User: The target is the protein with UniProt accession B9LUV3: MVSLGLVVARFNDSVTEPMAEAAREAATDRDAVIVDEVSVPGAYDSPLAADRLARRDDVDAVAVVGAIVTGDTDHDHVIASATADKLTQVSLDRDTPVTFGVSGPGMSGAEARERIDKGADAAEAAIDLADELD
The starting antibody Fv, with VH and VL each numbered sequentially, is: VH: QVQLVQSGAEVKKPGASVKVSCKGSGYTFTKYWMHWVRQAPGQRLEWIGEIYPGDSNTYYNQKFKGRVTLTVDISASTAYMELSSLRSEDTAVYYCARGKHTYRTGDYMDVWGQGTLVTVSS VL: DVVMTQSPLSLPVTPGEPASISCRSSQSLLQEHGQTWLNWYLQKPGQSPQLLIYGISNTFSGVPDRFSGSGSGTDFTLKISRVEAEDVGVYYCMQHFHYPYTFGQGTKVEIK

Co-folded model of the target and the binder:
């Protein structure tokens, strides 16, 4: 049984709250348990929260869910790339899977809503990695 | 206990605008979608659009693009639908409805306002 | 737009008998993780619509257990196991998957 940490960004919560629900349901469907959730203001705040969860002995993997601000197109790609880079660094530093489910840059509001599945995908990938790499 | 109360009936001339209000009570206004749906006499229900008060995320039926604006006033727990350039075919009952979202089952509209009749006549 | 087609459009019933309403979508409503965003509403005479069934088969709180929903993909059914006089009105299916969200034409259920 895989023990997950979940990080949820609050910004654009019409998208991120359903993504978090999707992640929780995916974990339940896989007989995984979410041992703790951490709420952060935005996706770029997630690396510190992911690091804190990944340090725990009772956390096998971390899933991060968030949405990128679509109104700031010049910043969307930079924020997404920097966040992904730092989450990868946390994963390597902690020897712990860290996955990033994000409704990505350039996505319209309607497309982001239709991609709520990205929350489930992040949780499933975290579980798969924890099982495969143990 | 959850209620949506809409503004009263309106009579408008072609070319005018109408703004219908919907006041929510008994729930956290910023945590639910607000939908707008209309029903012309003898016709099916027609979805107009939705807004999430928590982040102002807003989607419209493209049929109404450029003529409809959805807004909210969080401090008053009130949603507004404004429809401009009215035509006789816009004569309908306009409903607000609160949306509940779940991942597996999608959104649904669990609480509806009483409806606001908008009549457009020359 | 996704076209929702209901059958029959008029359904006269005798109280105590079963009733069945069909709804068909012009596109599959099945999503990658098994979600299907199809709902049923009842509009009683002179009233606002009310939610009966969400997500094909989930009965909303306070809805009598004589109502049930089923289906998959493009074909959906609402059943009333024993029609009561209070069940008269217009029943609408609604897809909540593709923008714009769309309703069926309605099925008017009335007592013969």
């Amino acid at each position: 049984m895989v023990s997950l940490g979940l990080v949820v960004a609050r910004f654009n919560d019409s998208v991120t709250e359903p993504m978090a629900e999707a992640a929780r349901e995916a974990a339940t469907d896989r007989d995984a348990v979410i041992v703790d959730e951490v709420s952060v203001p935005g996706a770029y705040d997630s690396p510190l929260a992911a690091d804190r969860l990944a340090r725990r002995d009772d956390v096998d993997a971390v899933a991060v869910v968030g949405a990128i601000v679509t109104g700031d197109t010049d910043h969307d790609h930079v924020i997404a790339s920097a966040t992904a880079d730092k989450l990868t660094q946390v994963s390597l530093d902690r020897d712990t899977p860290v996955t990033f489910g994000v409704s990505g840059p350039g996505m319209s509001g309607a497309e982001a809503r239709e991609r709520i599945d990205k929350g489930a995908d992040a949780a499933e990938a975290a579980i798969d990695l924890a099982d495969e790499l143990d | 206990q959850v209620q949506l109360v809409q503004s009263g009936a309106e009579v408008k001339k072609p070319g005018a605008s109408v703004k219908v209000s919907c006041k929510g009570s008994g729930y956290t206004f910023t945590k639910y979608w607000m939908h707008w749906v209309r029903q012309a006499p003898g016709q099916r229900l027609e979805w107009i659009g939705e807004i999430y008060p928590g982040d102002s995320n807003t989607y419209y039926n493209q049929k109404f693009k450029g003529r409809v604006t959805l807004t909210v006033d969080i401090s008053a727990s009130t949603a507004y639908m404004e429809l401009s350039s009215l035509r006789s075919e816009d004569t309908a009952v306009y409903y607000c409805a609160r949306g509940k979202h779940t991942y597996r089952t999608g959104d649904y509209m669990d609480v509806w306002g009483q409806g606001t009749l908008v009549t457009v006549s020359s | 737009d996704v076209v929702m087609t209901q059958s029959p459009l008029s359904l006269p019933v005798t109280p105590g008998e079963p009733a069945s309403i069909s709804c068909r979508s012009s596109q599959s409503l099945l999503q990658e993780h098994g979600q299907t965003w199809l709902n049923w509403y009842l509009q009683k005479p002179g009233q606002s619509p009310q939610l009966l069934i969400y997500g094909i088969s989930n009965t909303f709180s306070g809805v009598p257990d004589r109502f049930s929903g089923s289906g998959s993909g493009t074909d959906f059914t609402l059943k009333i196991s024993r029609v009561e006089a209070e069940d008269v009105g217009v029943y609408y299916c609604m897809q909540h998957f593709h923008y714009p969200y769309t309703f069926g034409q309605g099925t008017k259920v009335e007592i013969k």
Where does it sit on the target?

Advisor: Every structure and binding outcome here is computed, not measured. The site is mostly helical and spans two stretches of the target, roughly N12 to E25 and S108 to E124. It is rich in acidic residues, with the basic R113 and the nonpolar P18 and I116 among them. VH reaches both stretches, while VL lies mainly along the second. The starting Fv is the first template, and any design predicted to bind better replaces it.

User: What happens with VH N57->Q/Y59->N plus VL F97->Y?

Advisor: This design is predicted to bind worse, so the template stays. VH N57 hydrogen-bonds to target S14, and VH Y59 rests on target G109 and bonds to its backbone. Their replacements only graze those residues. VL Y97 gains packing and a backbone hydrogen bond with target R113, which apparently fails to offset the losses, though the three effects cannot be separated.

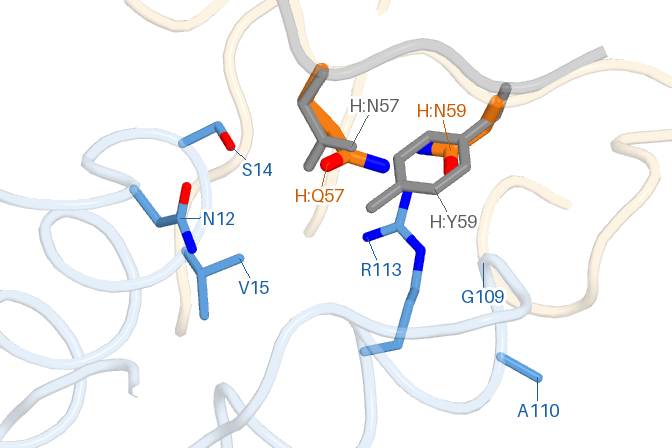
VH N57->Q/Y59->N near target S14 and G109, with old side chains gray, new ones orange and target residues blue. Only one of the repeated predictions is pictured each time, with dashes for its possible hydrogen bonds; some don't hold up in repeat predictions, and the text doesn't count them.

User: And VL Q35->K/W37->Y/F97->T?

Advisor: It is predicted to bind better and becomes the template. In CDR-L1, Q35 only brushes target D117, whereas K35 forms a salt bridge with target E25. Neither VL Y37 nor VL T97 holds a steady contact. A positive charge beside an acidic surface is the likeliest explanation, but the gain belongs to the group.

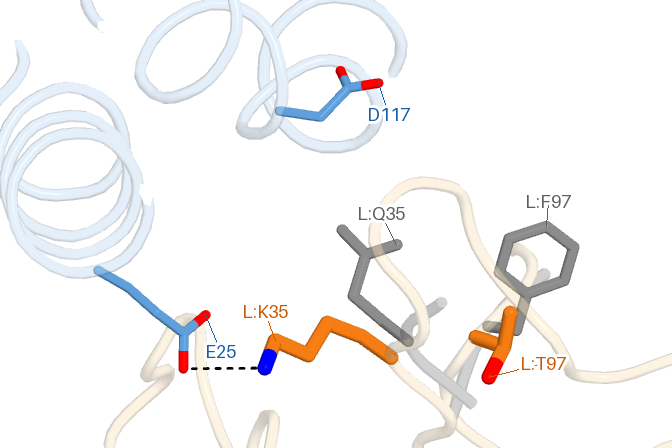
VL Q35->K/F97->T with target E25 and D117.

User: What about VH E50->Y/H101->N?

Advisor: The pair is predicted to bind far worse and is dropped. In the template, VH E50 forms a salt bridge with target R113, while H101 in CDR-H3 hydrogen-bonds to that arginine and packs against it and target P18. The variant has no reliable modelled pose, so its contacts are unknown. Replacing two partners of R113 at once may be the cost.

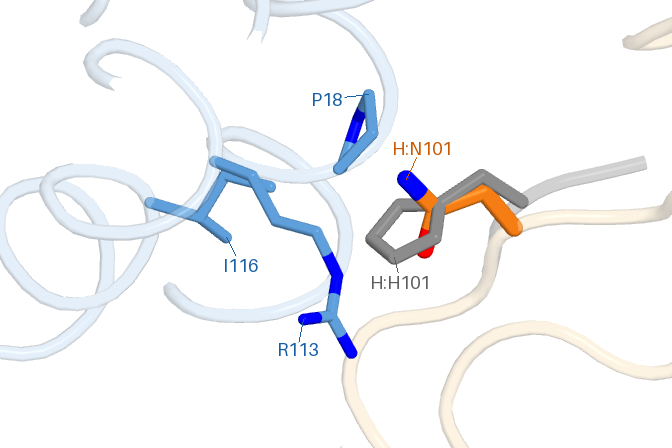
VH H101->N with target P18, R113 and I116.

User: How does VL H33->T fare?

Advisor: This substitution alone is predicted to bind far worse. VL H33 lies against target D117 and A120 and hydrogen-bonds to D121. With threonine, the Fv cannot be placed with confidence. The short, branched side chain plausibly cannot reach as far along this helix, and the template keeps histidine.

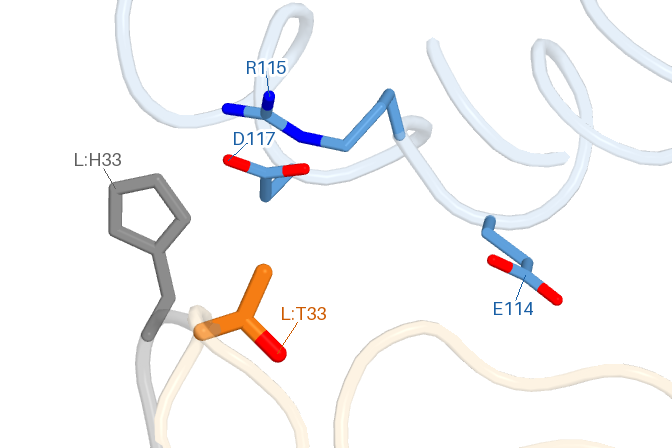
VL H33->T with target E114, R115 and D117, the old binder overlaid on the new pose.

User: What does VH H101->D with VL H33->N do?

Advisor: That design is predicted to bind far worse and is set aside. Its binding geometry is uncertain, but both rings that pack on the target are gone. Aspartate might seem a partner for target R113, yet it would also put a charge beside nonpolar P18. Asparagine at VL 33 may be too short, like threonine. Either could be responsible.

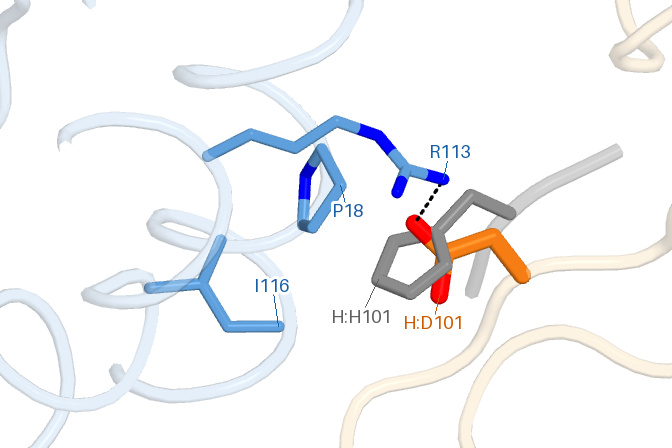
VH H101->D with target P18, R113 and I116.

User: And VH D55->S with VL K35->Q?

Advisor: Predicted binding is far worse, so neither is kept. D55 in CDR-H2 packs against target N12 and hydrogen-bonds to S14 and to the backbone of D13 and S14, despite the nearby negative charge of D13. VL K35 supplies a salt bridge to target E25, which glutamine cannot make. No dependable pose emerges. Since the starting Fv does settle on the site with VL Q35, losing the aspartate probably matters, although that change is not isolated.

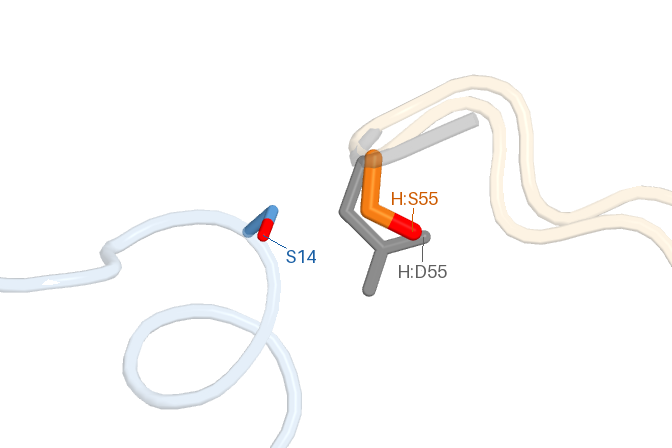
VH D55->S with target S14, the old binder superposed on the new pose.

User: What comes of VH H101->W with VL E32->S?

Advisor: The design is predicted to bind better, and both substitutions enter the template. VH W101 gives up histidine's hydrogen bond to target R113, but still packs against P18 and R113 and also reaches I116. VL E32 sits near the like charges of target D117 and D121, whereas serine hydrogen-bonds to D117. Broader nonpolar packing and relief of repulsion may both contribute.

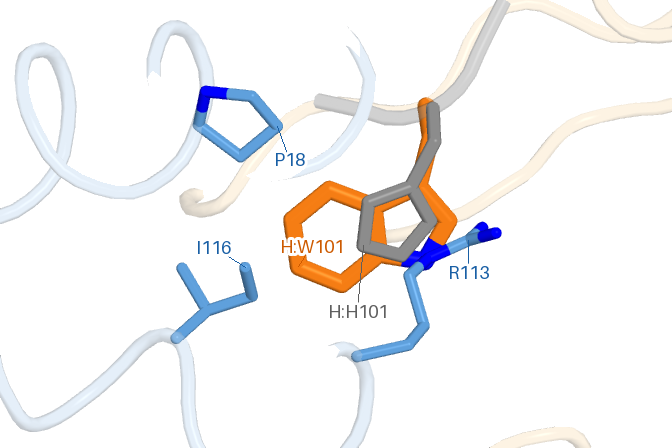
VH H101->W with target P18, R113 and I116.

User: What about VL K35->N?

Advisor: With asparagine, the Fv is predicted to bind worse, so lysine stays. The salt bridge to target E25 disappears and N35 finds no lasting partner. VH Y103 also loses its packing on E25, and VL Y99 its packing on target R113. This supports the value of a long, positive side chain here.

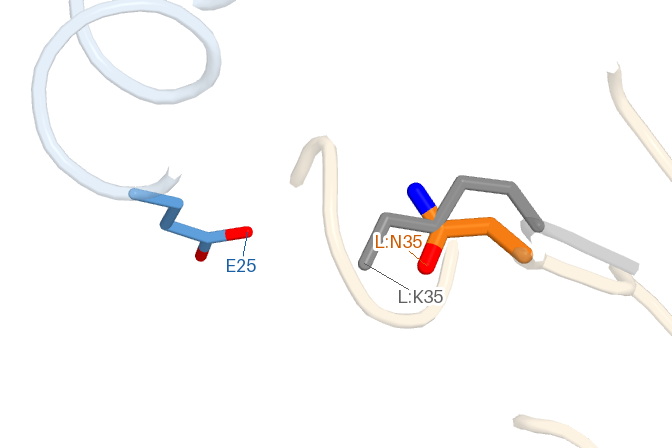
VL K35->N with target E25.

User: And VL Q31->W?

Advisor: It is predicted to bind slightly better and is carried forward. Glutamine at this CDR-L1 position has no consistent contact, while tryptophan lies against target R113 and hydrogen-bonds to D117. An indole offers a flat face to arginine and an NH to a carboxylate, which may explain the small gain.

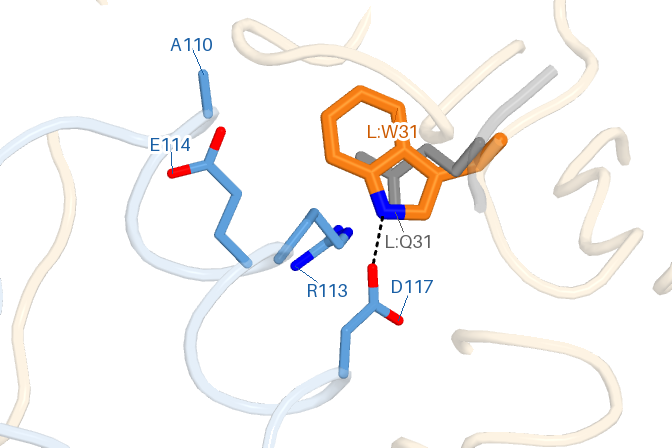
VL Q31->W with target A110, R113, E114 and D117.

User: How does VH T102->K compare?

Advisor: Predicted binding is about the same, and the template keeps threonine. This CDR-H3 residue only skims target E21. Lysine packs against E21 but forms no salt bridge. New contacts appear elsewhere, including a hydrogen bond from VH Y59 to target R115, without a clear benefit.

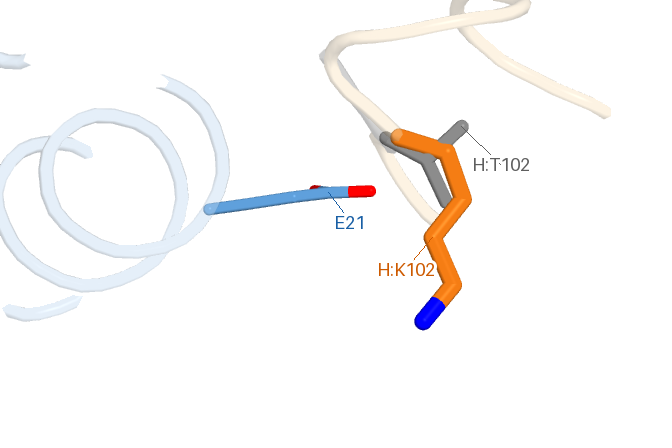
VH T102->K with target E21.

User: What happens with VL H33->R?

Advisor: This design is predicted to bind better and becomes the template. Histidine hydrogen-bonds to target D121 and E124 in this background. Arginine makes salt bridges with both and keeps the packing on A120, though not on D117. Its length and charge seem to suit this acidic face, consistent with the poor showing of the designs carrying shorter, neutral threonine or asparagine.

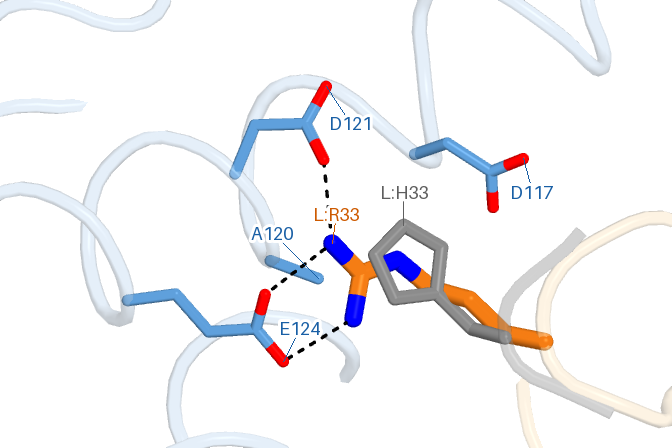
VL H33->R with target D117, A120, D121 and E124.

User: And VH Y103->R?

Advisor: Here the Fv is predicted to bind far worse, so tyrosine stays. Y103 in CDR-H3 spans both stretches of the target, packing against E21, A22, E25 and I116 and hydrogen-bonding to D117. Arginine keeps contact with A22 and forms salt bridges with E25 and D117, but loses the other packing and a backbone hydrogen bond to E21. VL W31 also loses its bond to D117. Charge pairing apparently cannot replace the ring's fit between the helices.

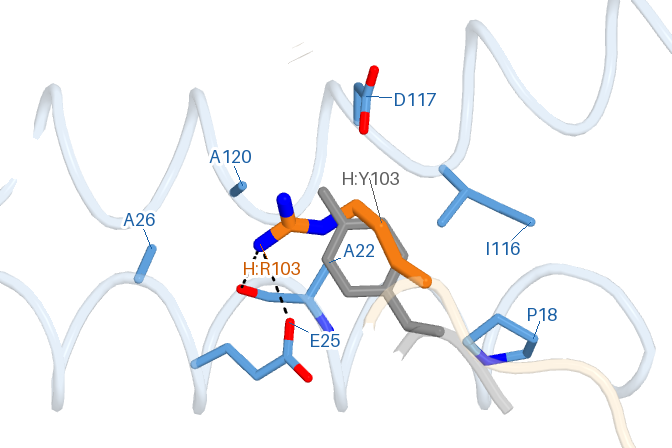
VH Y103->R with target A22, E25, I116 and D117.

User: What does VL T97->Q do?

Advisor: It is predicted to bind worse and is not kept. Threonine in CDR-L3 makes only glancing contact with target R113, and glutamine has no stable contact. Elsewhere, VH Y52 loses target D13 and VH Y59 loses A112, while VH E50 gains a salt bridge to R113. The effect may be indirect, as the local contacts do not explain it.

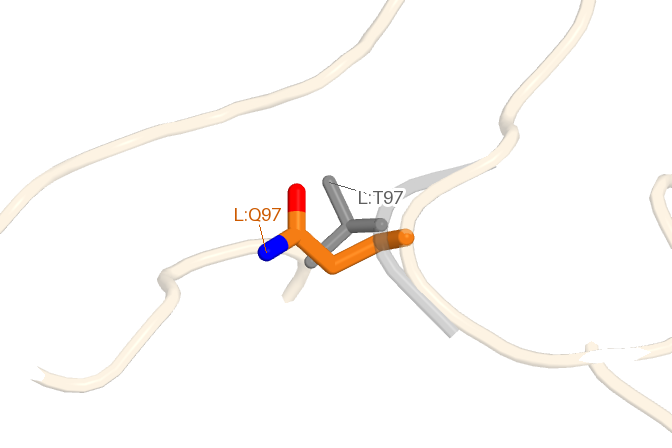
VL T97->Q, with no target residue close enough to be drawn.

User: What about VH T102->N?

Advisor: The prediction is essentially unchanged, and so is the template. Asparagine, like threonine, hardly meets target E21. Together with the lysine result, this suggests that the side chain contributes little.

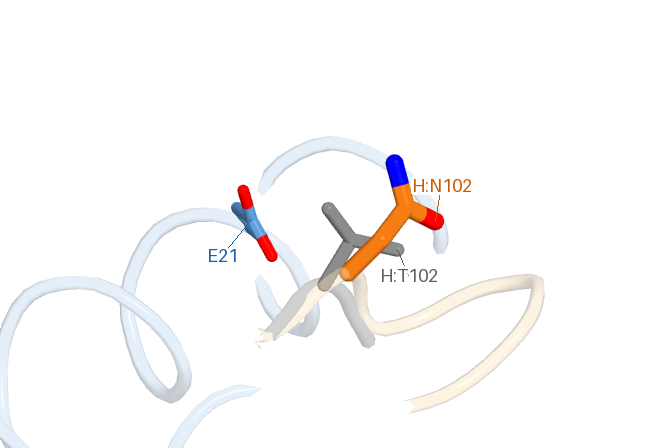
VH T102->N with target E21.

User: Which design comes out best overall?

Advisor: The one carrying VH H101->W and VL Q31->W/E32->S/H33->R/Q35->K/W37->Y/F97->T. It is predicted to bind far better than the start, with a confidently modelled interface. Its sequence is: VH: QVQLVQSGAEVKKPGASVKVSCKGSGYTFTKYWMHWVRQAPGQRLEWIGEIYPGDSNTYYNQKFKGRVTLTVDISASTAYMELSSLRSEDTAVYYCARGKWTYRTGDYMDVWGQGTLVTVSS VL: DVVMTQSPLSLPVTPGEPASISCRSSQSLLWSRGKTYLNWYLQKPGQSPQLLIYGISNTFSGVPDRFSGSGSGTDFTLKISRVEAEDVGVYYCMQHTHYPYTFGQGTKVEIK

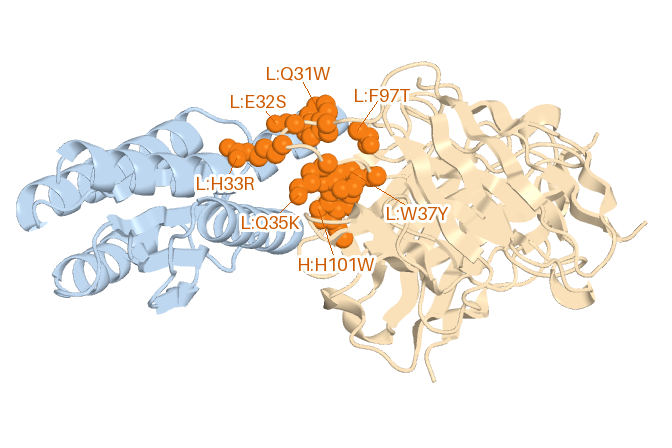
The whole final complex, with the target pale blue, the binder pale orange and side chains that differ from the start as orange spheres.

User: So what does this target want from a binder?

Advisor: The predictions favor aromatic packing flanked by positive charge. VH W101 and Y103 cover the target surface around P18, A22 and I116, and VL W31 adds a little against R113. Long basic side chains suit VL 33, facing target D121 and E124, and VL 35, facing E25. A small neutral hydrogen-bonding residue appears to fit VL 32, beside target D117. In CDR-H2, Y52, D55 and N57 hold the target's N12 to S14 segment and Y59 covers G109, although none is varied alone.

The predictions disfavor short polar residues at VL 33 and 35, and glutamine in place of VL T97. From combined substitutions, they also argue against small polar residues at VH 101, an acid at VL 32, and disturbing VH E50 or the CDR-H2 hydrogen bonds. Positive charge is favored only in the right place: it makes little difference at VH 102, and carries a large predicted cost when it replaces the ring at VH 103.